The target, an EF-Tu/IF-2/RF-3 family GTPase from Timonella senegalensis (possibly a single domain): MGWFTRRKAEAPTVPGVPFVFLVEDLFIITGRGQVFTGKVESGTIAVGQRVNVNVSGHNFPAVVSGLEKFAEKATAASAGEVVGVLLKGLDPEAVPRVTLGSDNYIDASAIKNIQITQA

The starting binder, a nanobody numbered sequentially along its chain: QVQLVESGGGLVQAGGSLRLSCTASGRTSSINSMAWFRQAPGKEREFLATVYLSSGFTYYMDSVKGRFTISRDKGKNTVYLQMDSLKPEDTAVYYCTARKPGQLGFIYWGQGTQVTVSS

The two are predicted to dock like this:
Amino acid sequence: MGWFTRRKAEAPTVPGVPFVFLVEDLFIITGRGQVFTGKVESGTIAVGQRVNVNVSGHNFPAVVSGLEKFAEKATAASAGEVVGVLLKGLDPEAVPRVTLGSDNYIDASAIKNIQITQA
Amino acid sequence: QVQLVESGGGLVQAGGSLRLSCTASGRTSSINSMAWFRQAPGKEREFLATVYLSSGFTYYMDSVKGRFTISRDKGKNTVYLQMDSLKPEDTAVYYCTARKPGQLGFIYWGQGTQVTVSS
């Protein structure tokens, strides 16, 4: 019986424990990328997990590459926890940007409409 | 229209400690987080740590985690950087910075305070 033949799709995902991470802000660290700060509203988010980044109703796939809780690296975070989330593989255009002079901004209304959920 | 004033820099021997402080004034209701950067001679500015003024959430670079602590004085637009176990390679100008919600980078910068760690 050929249970897991090779496919173009990603390896099997962890079965669906739903989670919702509400993004409150983000900033960029040179050499690390974007840090999405916010709160886990429900469920558990974990390093290595495939996720959807929902920006104003559009989903963009990514993988959690890191979690930071109050000065500690973490492998997971659960409902009620405030964390910084690092992602890899996110489309660089997923979050709209505005340049004013030499500064880059994300529209504040766009930030309010960003969630990260299980893929 | 936000002014940042750092204090607390100086000369210290290796293994010693310093506490930097930074007070924001002006239109401070427009900022949501403050941070510390440093710049050693001939090097690019290096992000060290940030704190969110309302929630108290903190994020640190690995290079300083465990030795440096960022904190804020709740209700006063003042942040601190406690630097312990100082090394000669920590010698740099230390900058207090701040950003608005949605700003990808930090737009308000202090004049900097020199920290010199002798061996």
């Amino acid at each position: 019986m050929g249970w897991f033949t090779r496919r173009k799709a990603e390896a099997p995902t962890v079965p669906g424990v739903p989670f919702v991470f509400l993004v409150e802000d983000l900033f960029i660290i040179t050499g690390r990328g974007q840090v999405f700060t916010g709160k886990v509203e429900s469920g558990t988010i974990a390093v290595g997990q495939r996720v959807n980044v929902n920006v104003s109703g559009h989903n963009f796939p990514a993988v959690v590459s890191g979690l930071e809780k109050f000065a500690e690296k973490a492998t997971a975070a659960s409902a009620g926890e405030v964390v910084g989330v690092l992602l890899k593989g996110l489309d660089p255009e997923a979050v709209p940007r505005v340049t004013l002079g030499s500064d880059n901004y994300i529209d504040a209304s766009a930030i309010k409409n960003i969630q990260i959920t299980q893929a | 229209q936000v002014q940042l004033v750092e204090s607390g820099g100086g000369l210290v021997q290796a293994g010693g400690s310093l506490r930097l402080s930074c007070t924001a004034s002006g239109r401070t209701s427009s900022i949501n987080s403050m941070a510390w950067f440093r710049q050693a001679p001939g090097k690019e500015r290096e992000f060290l740590a940030t704190v969110y003024l309302s929630s108290g959430f903190t994020y640190y670079m690995d290079s300083v985690k465990g030795r440096f602590t960022i904190s804020r004085d709740k209700g006063k637009n003042t942040v601190y950087l406690q630097m312990d176990s100082l090394k000669p390679e920590d010698t740099a100008v230390y900058y207090c910075t701040a950003r608005k919600p949605g700003q990808l980078g930090f737009i308000y910068w202090g004049q900097g305070t020199q920290v010199t760690v002798s061996s």

The site is mostly strands. The binder's CDR2 covers target Phe27, Val35 and Thr37, while its CDR3 lies against target Asp25 to Ile28 and Asp103 to Ile106. All structures and binding outcomes here come from computation rather than measurement. Residues belong to the binder unless marked as the target's, and each step is compared with the parent sequence, the best design so far.

Q: How would you characterise the outcome of N32G, F57Q and L104T?

A: Predicted binding is greatly impaired, and no reliable pose emerges. In the parent sequence, Asn32 hydrogen-bonds to target Asp25, Phe57 rests on target Thr37, Val83 and Gly84, and Leu104 meets target Leu26, Ile28 and Ile106. Lost hydrophobic packing or the missing amide could be responsible.

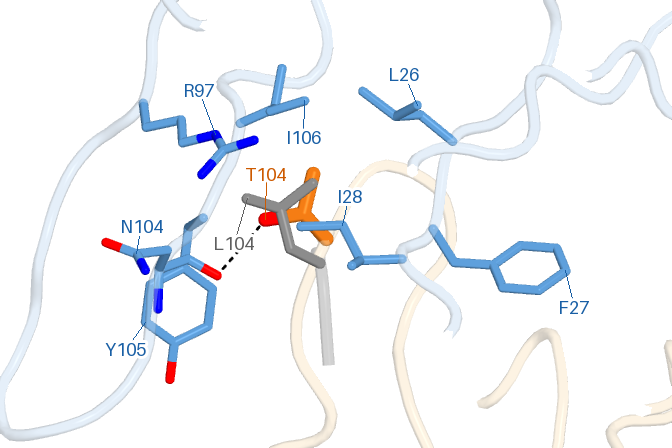
L104T near target Leu26, Ile28 and Ile106, with the old side chain gray, the new one orange and target residues blue. In every panel, a dashed line is a polar contact in that particular model; the text follows the consensus of the predictions, so the two can differ.

Q: Do G56L and G102D strengthen the binder's hold?

A: No, modelled binding weakens, and the binder's placement is uncertain. Gly56 only grazes target Phe70, but Gly102 makes backbone hydrogen bonds to target Asp25 and Ile106. An aspartate there may be repelled by that nearby acid.

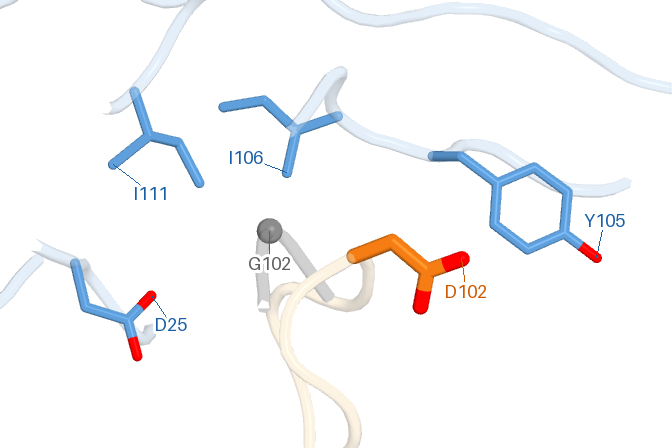
G102D beside target Asp25, Tyr105 and Ile106.

Q: Is the variant with F57Y and P101A better, worse or tied?

A: Far worse in prediction, with no dependable pose. Pro101 hardly reaches target Asp25, so suspicion falls on the hydroxyl added to Phe57's well-packed ring.

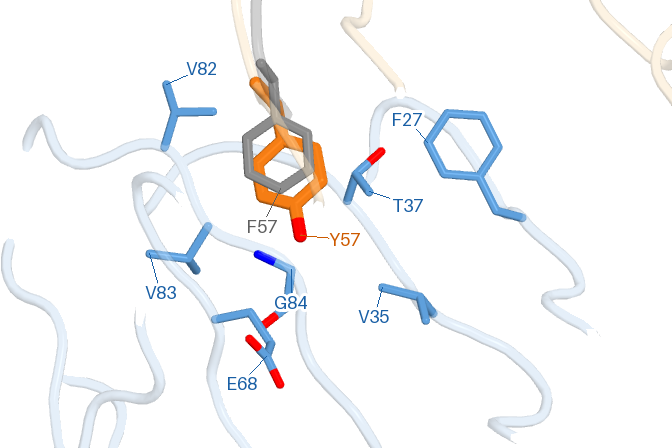
F57Y with target Thr37, Val83 and Gly84.

Q: Would F57Y with P101I make the binder better?

A: Probably not; it looks far worse and again cannot be placed reliably. Tyrosine is the shared swap, which suggests a poor fit, though it is never tested alone.

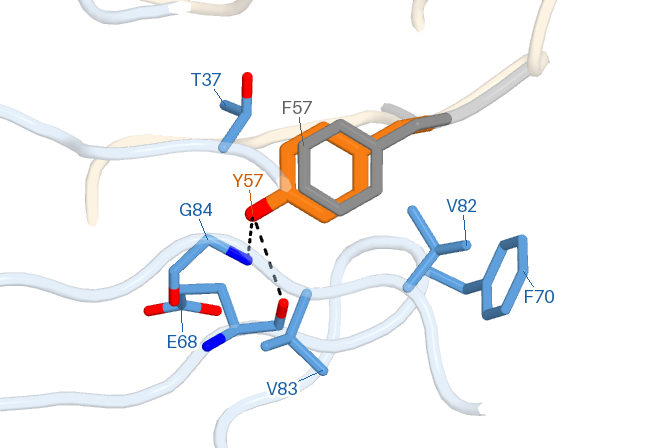
F57Y near target Thr37, Phe70 and Val82.

Q: What are R99K, P101L and G105N likely to do to binding?

A: They are predicted to enhance it, and this becomes the parent sequence. Lys99 keeps arginine's salt bridge to target Asp25 and contact with target Phe27, but drops a hydrogen bond to the target Leu26 backbone. Leu101 reaches further than proline, onto target Ala108 and Ile111, and this nonpolar contact may help. Asn105 makes no lasting contact.

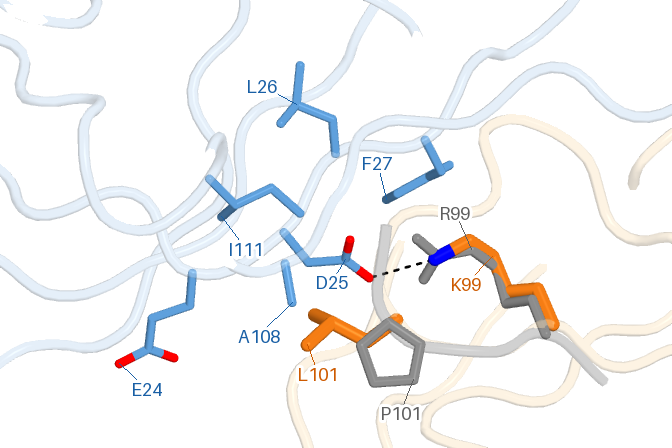
R99K and P101L with target Asp25, Phe27, Ala108 and Ile111.

Q: How would you characterise the outcome of G56A and Y59N?

A: Computed binding is severely impaired, leaving no trustworthy pose. Gly56 is peripheral, whereas Tyr59 spans target Phe27, Ile29, Val35 and Glu68 and hydrogen-bonds to target Arg32. Asparagine is probably too short and polar for that largely hydrophobic patch.

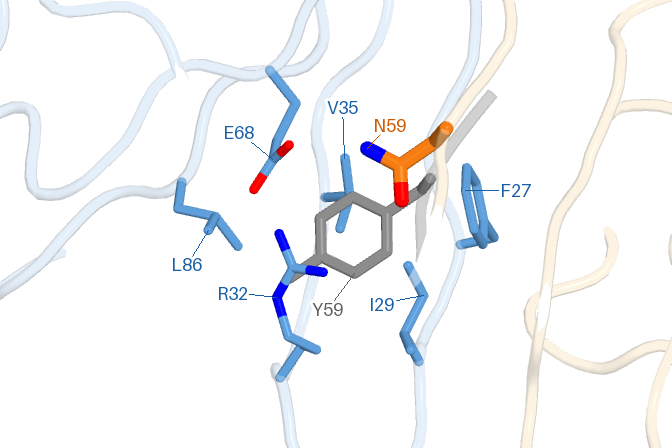
Y59N among target Phe27, Ile29, Arg32 and Val35.

Q: Do S30G and I31V strengthen the binder's hold?

A: Yes, predicted binding strengthens, and both swaps are kept. Neither CDR1 position touches the target consistently before or after, so contacts do not explain the gain.

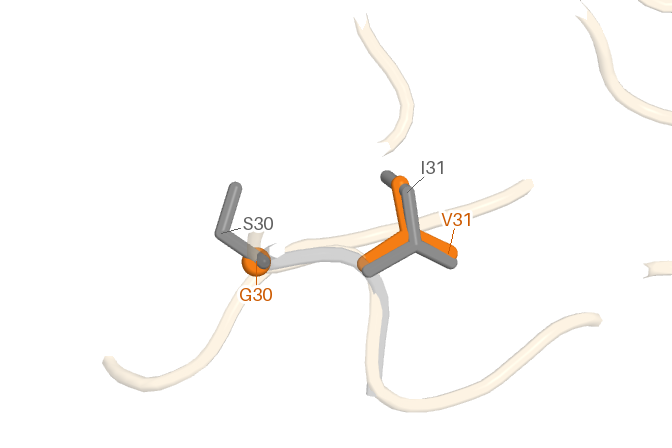
S30G and I31V, with no target residue close enough to draw.

Q: Is the variant with F57R and G102R better, worse or tied?

A: Far worse, as modelled. Arg57 retains only target Val82 from the patch phenylalanine covers. Arg102 adds hydrogen bonds to the target backbone at Val23, Ile111 and Lys112, but the binder shifts, and Tyr59 loses target Ile29 and Arg32. The new bonds apparently cannot offset the disturbance to CDR2.

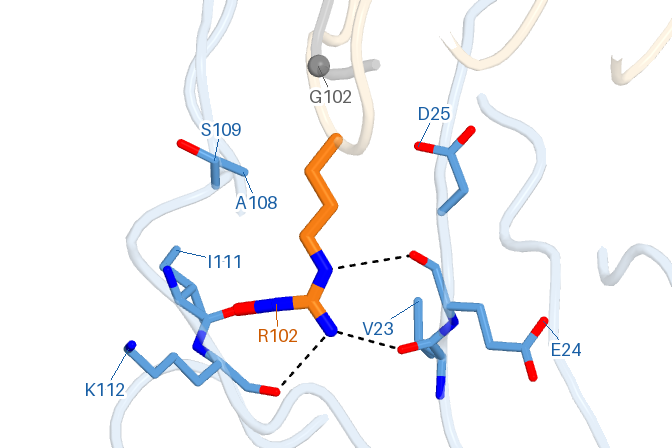
G102R with target Val23, Asp25, Ile111 and Lys112.

Q: Would S55R, L101I and N105G make the binder better?

A: Probably not; it looks much worse, with no clear binding pose. Ser55 and Asn105 merely brush the target, while Leu101 lies against target Asp25, Ala108 and Ile111. Isoleucine's earlier branching or arginine's bulk might interfere, but the contacts leave the cause open.

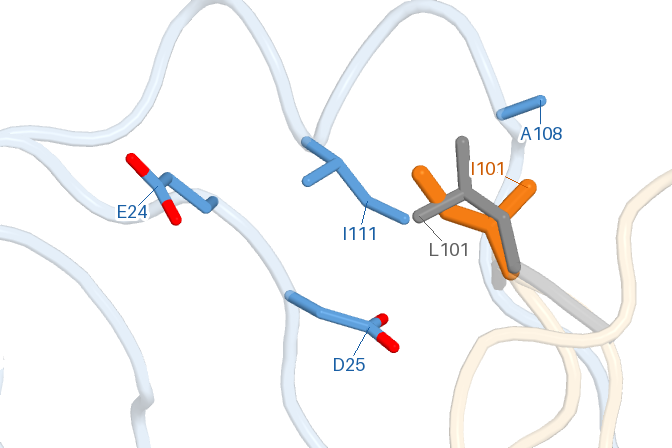
L101I near target Asp25, Ala108 and Ile111.

Q: What are Y59W, G102S and N105Y likely to do to binding?

A: They are expected to diminish it sharply. Trp59 gains target Leu67 and Gly84 but gives up tyrosine's contacts with target Phe27, Ile29 and Arg32. Leu101 also leaves target Ala108 and Ile111. These losses seem to outweigh Ser102's extra hydrogen bond to target Ile106 and binder Tyr105's packing against target Ile28 and Asn104.

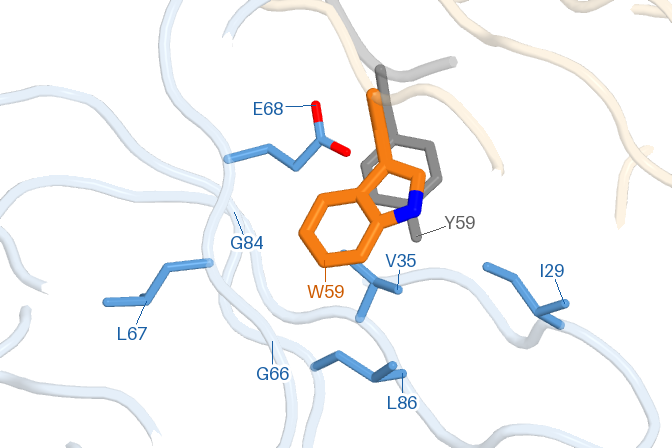
Y59W among target Val35, Leu67, Glu68 and Leu86.

Q: How would you characterise the outcome of S33A, L101A and I107T?

A: Predicted binding is about unchanged, so the parent sequence stays. Ala101 loses leucine's contacts with target Ala108 and Ile111, while Thr107 picks up target Asp103 and Gln103 gains a hydrogen bond to target Tyr105. Position 33 stays off the interface. Either the changes cancel, or leucine's packing matters little.

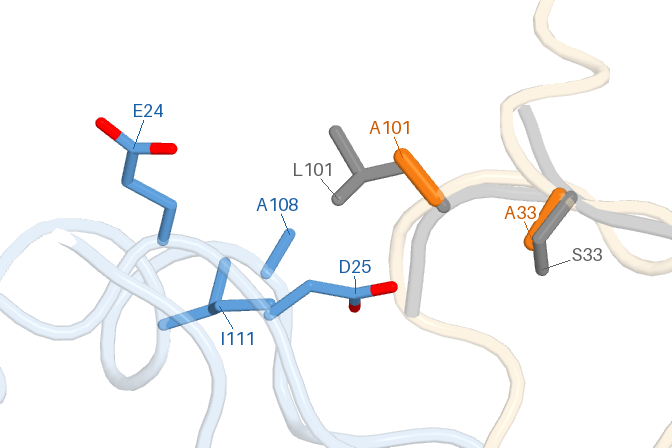
L101A and S33A, with target Asp25, Ala108 and Ile111.

Q: Do F57S and L101V strengthen the binder's hold?

A: No, computed binding gets much weaker, without a convincing pose. Serine is unlikely to cover target Thr37 and Val82 to Gly84 as Phe57 does. Since the previous step tolerates a shorter residue at 101, losing the ring is the likelier cause.

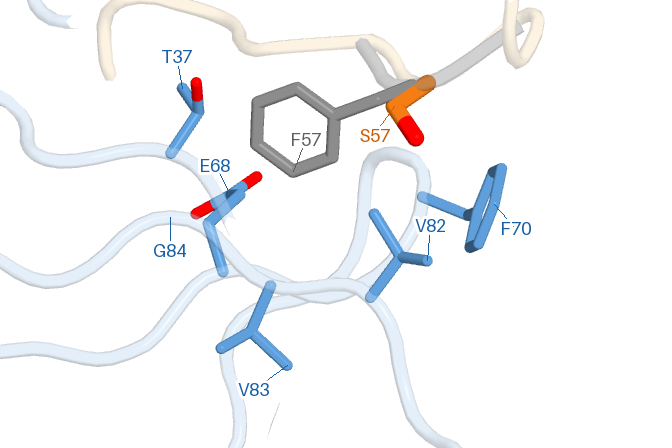
F57S laid onto the parent sequence's pose, near target Thr37, Val82 and Val83.

Q: Is the variant with S55G, G102W and N105D better, worse or tied?

A: Better in prediction, and it becomes the parent sequence. Trp102 preserves glycine's backbone hydrogen bonds and spreads over target Val23 to Leu26, Ile106, Ile111 and Ile114. Asp105 gains a hydrogen bond to target Asn104. Gly55 drops a faint contact with target Phe70, and Leu101 releases target Ala108 and Ile111. Burying hydrophobic surface under the indole plausibly helps, though no swap is isolated.

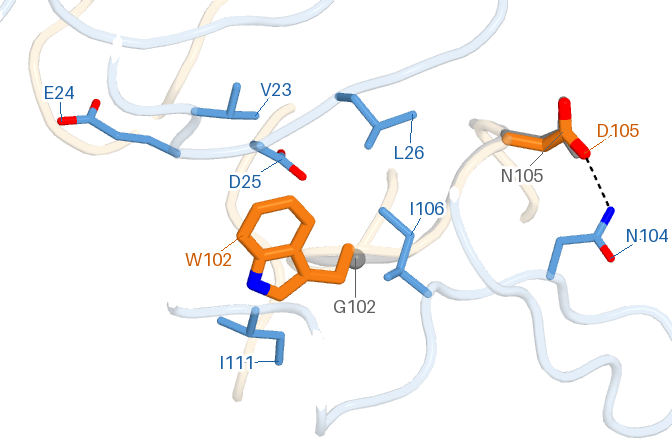
G102W and N105D with target Val23, Leu26, Asn104 and Ile111.

Q: Would F57L and T58W make the binder better?

A: Probably not; it looks far worse. Trp58 engages target Phe70 and Ala71, which threonine only skims, but Leu57 loses target Val82 and Gly84. Tyr59 also loses target Arg32 and Leu86, and Met61 loses target Ile29. Contact with the target's loop seems a poor trade for coverage of its strands.

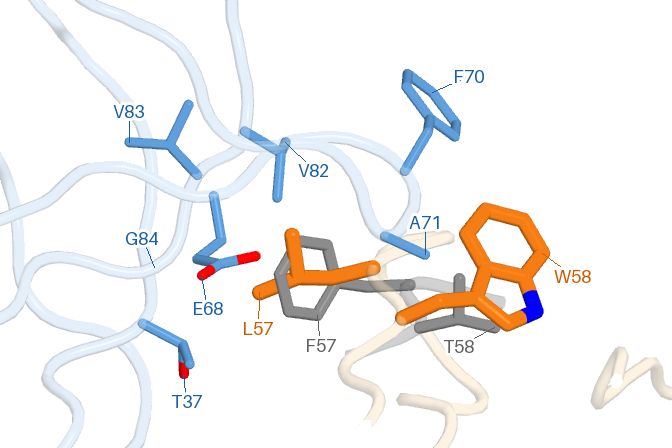
F57L and T58W with target Thr37, Phe70, Ala71 and Val83.

Q: What are Y59P, K99Y and Q103A likely to do to binding?

A: They are predicted to diminish it greatly, and the pose is unresolved. The swaps remove Tyr59's broad packing, Lys99's salt bridge to target Asp25 and Gln103's contact with target Tyr105. Any could matter, and proline may also distort the backbone.

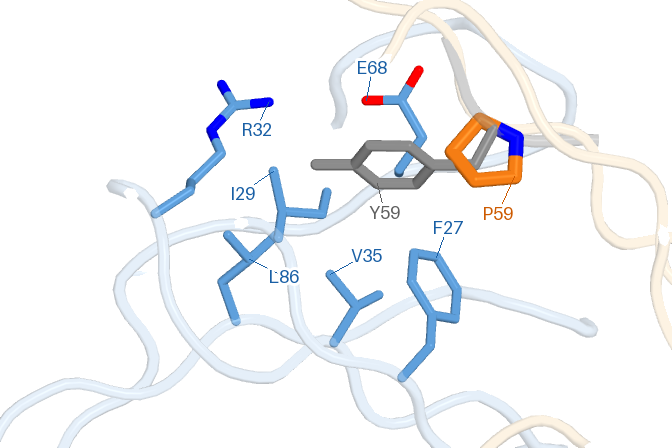
Y59P laid onto the parent sequence's pose, near target Phe27, Ile29 and Arg32.

Q: How would you characterise the outcome of Y52M, T58G and Y59W?

A: Modelled binding is greatly impaired. Met52 still touches target Thr37 but lacks tyrosine's hydrogen bonds to it and to target Asp25. Trp59 again loses target Phe27 and Arg32, while Met61 and Trp102 slip from target Ile29 and Val23, respectively. Gly58's new backbone hydrogen bond to target Ala71 appears insufficient compensation.

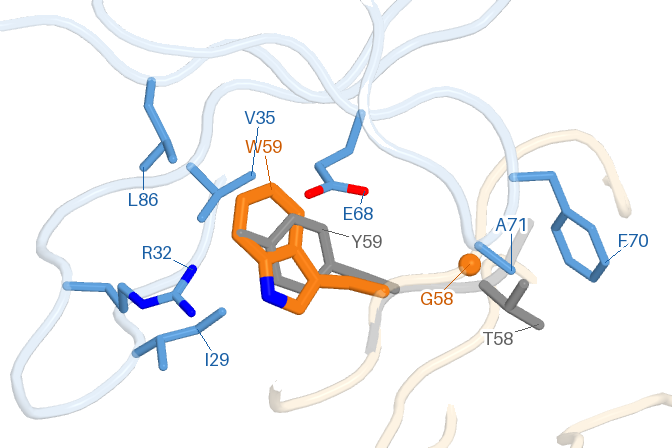
Y59W and T58G with target Ile29, Arg32, Val35 and Ala71.

The best design carries S30G, I31V, S55G, R99K, P101L, G102W and G105D. It is predicted to bind far better than the start, with moderate confidence in its modelled interface.

Its sequence: QVQLVESGGGLVQAGGSLRLSCTASGRTSGVNSMAWFRQAPGKEREFLATVYLSGGFTYYMDSVKGRFTISRDKGKNTVYLQMDSLKPEDTAVYYCTAKKLWQLDFIYWGQGTQVTVSS

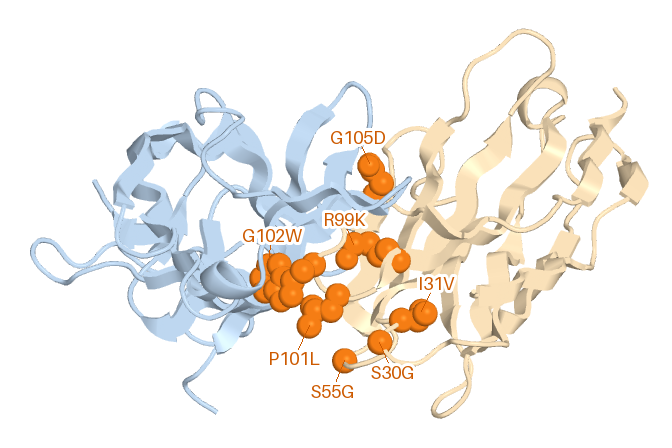
The final complex, with the target pale blue, the binder pale orange and side chains that differ from the start as orange spheres.

Against this target, the predictions favor three aromatics in CDR2: Tyr52 hydrogen-bonding to target Asp25 and Thr37, Phe57 covering target Val82 to Gly84, and Tyr59 linking the hydrophobic patch around target Phe27 to target Arg32. In CDR3, they favor a positive charge at 99 facing target Asp25 and a large aromatic at 102 over target Val23, Leu26 and Ile111. Leu104 adds hydrophobic contact with target Leu26 and Ile28, and backbone hydrogen bonds from 102 and 104 tie the loop to the target's strands.

The predictions argue against replacing Phe57 or Tyr59, even with similar residues, and against a charge at 102. Extra contacts appear to offer little when they unsettle CDR2. Because every step combines swaps, these preferences for individual positions remain inferences.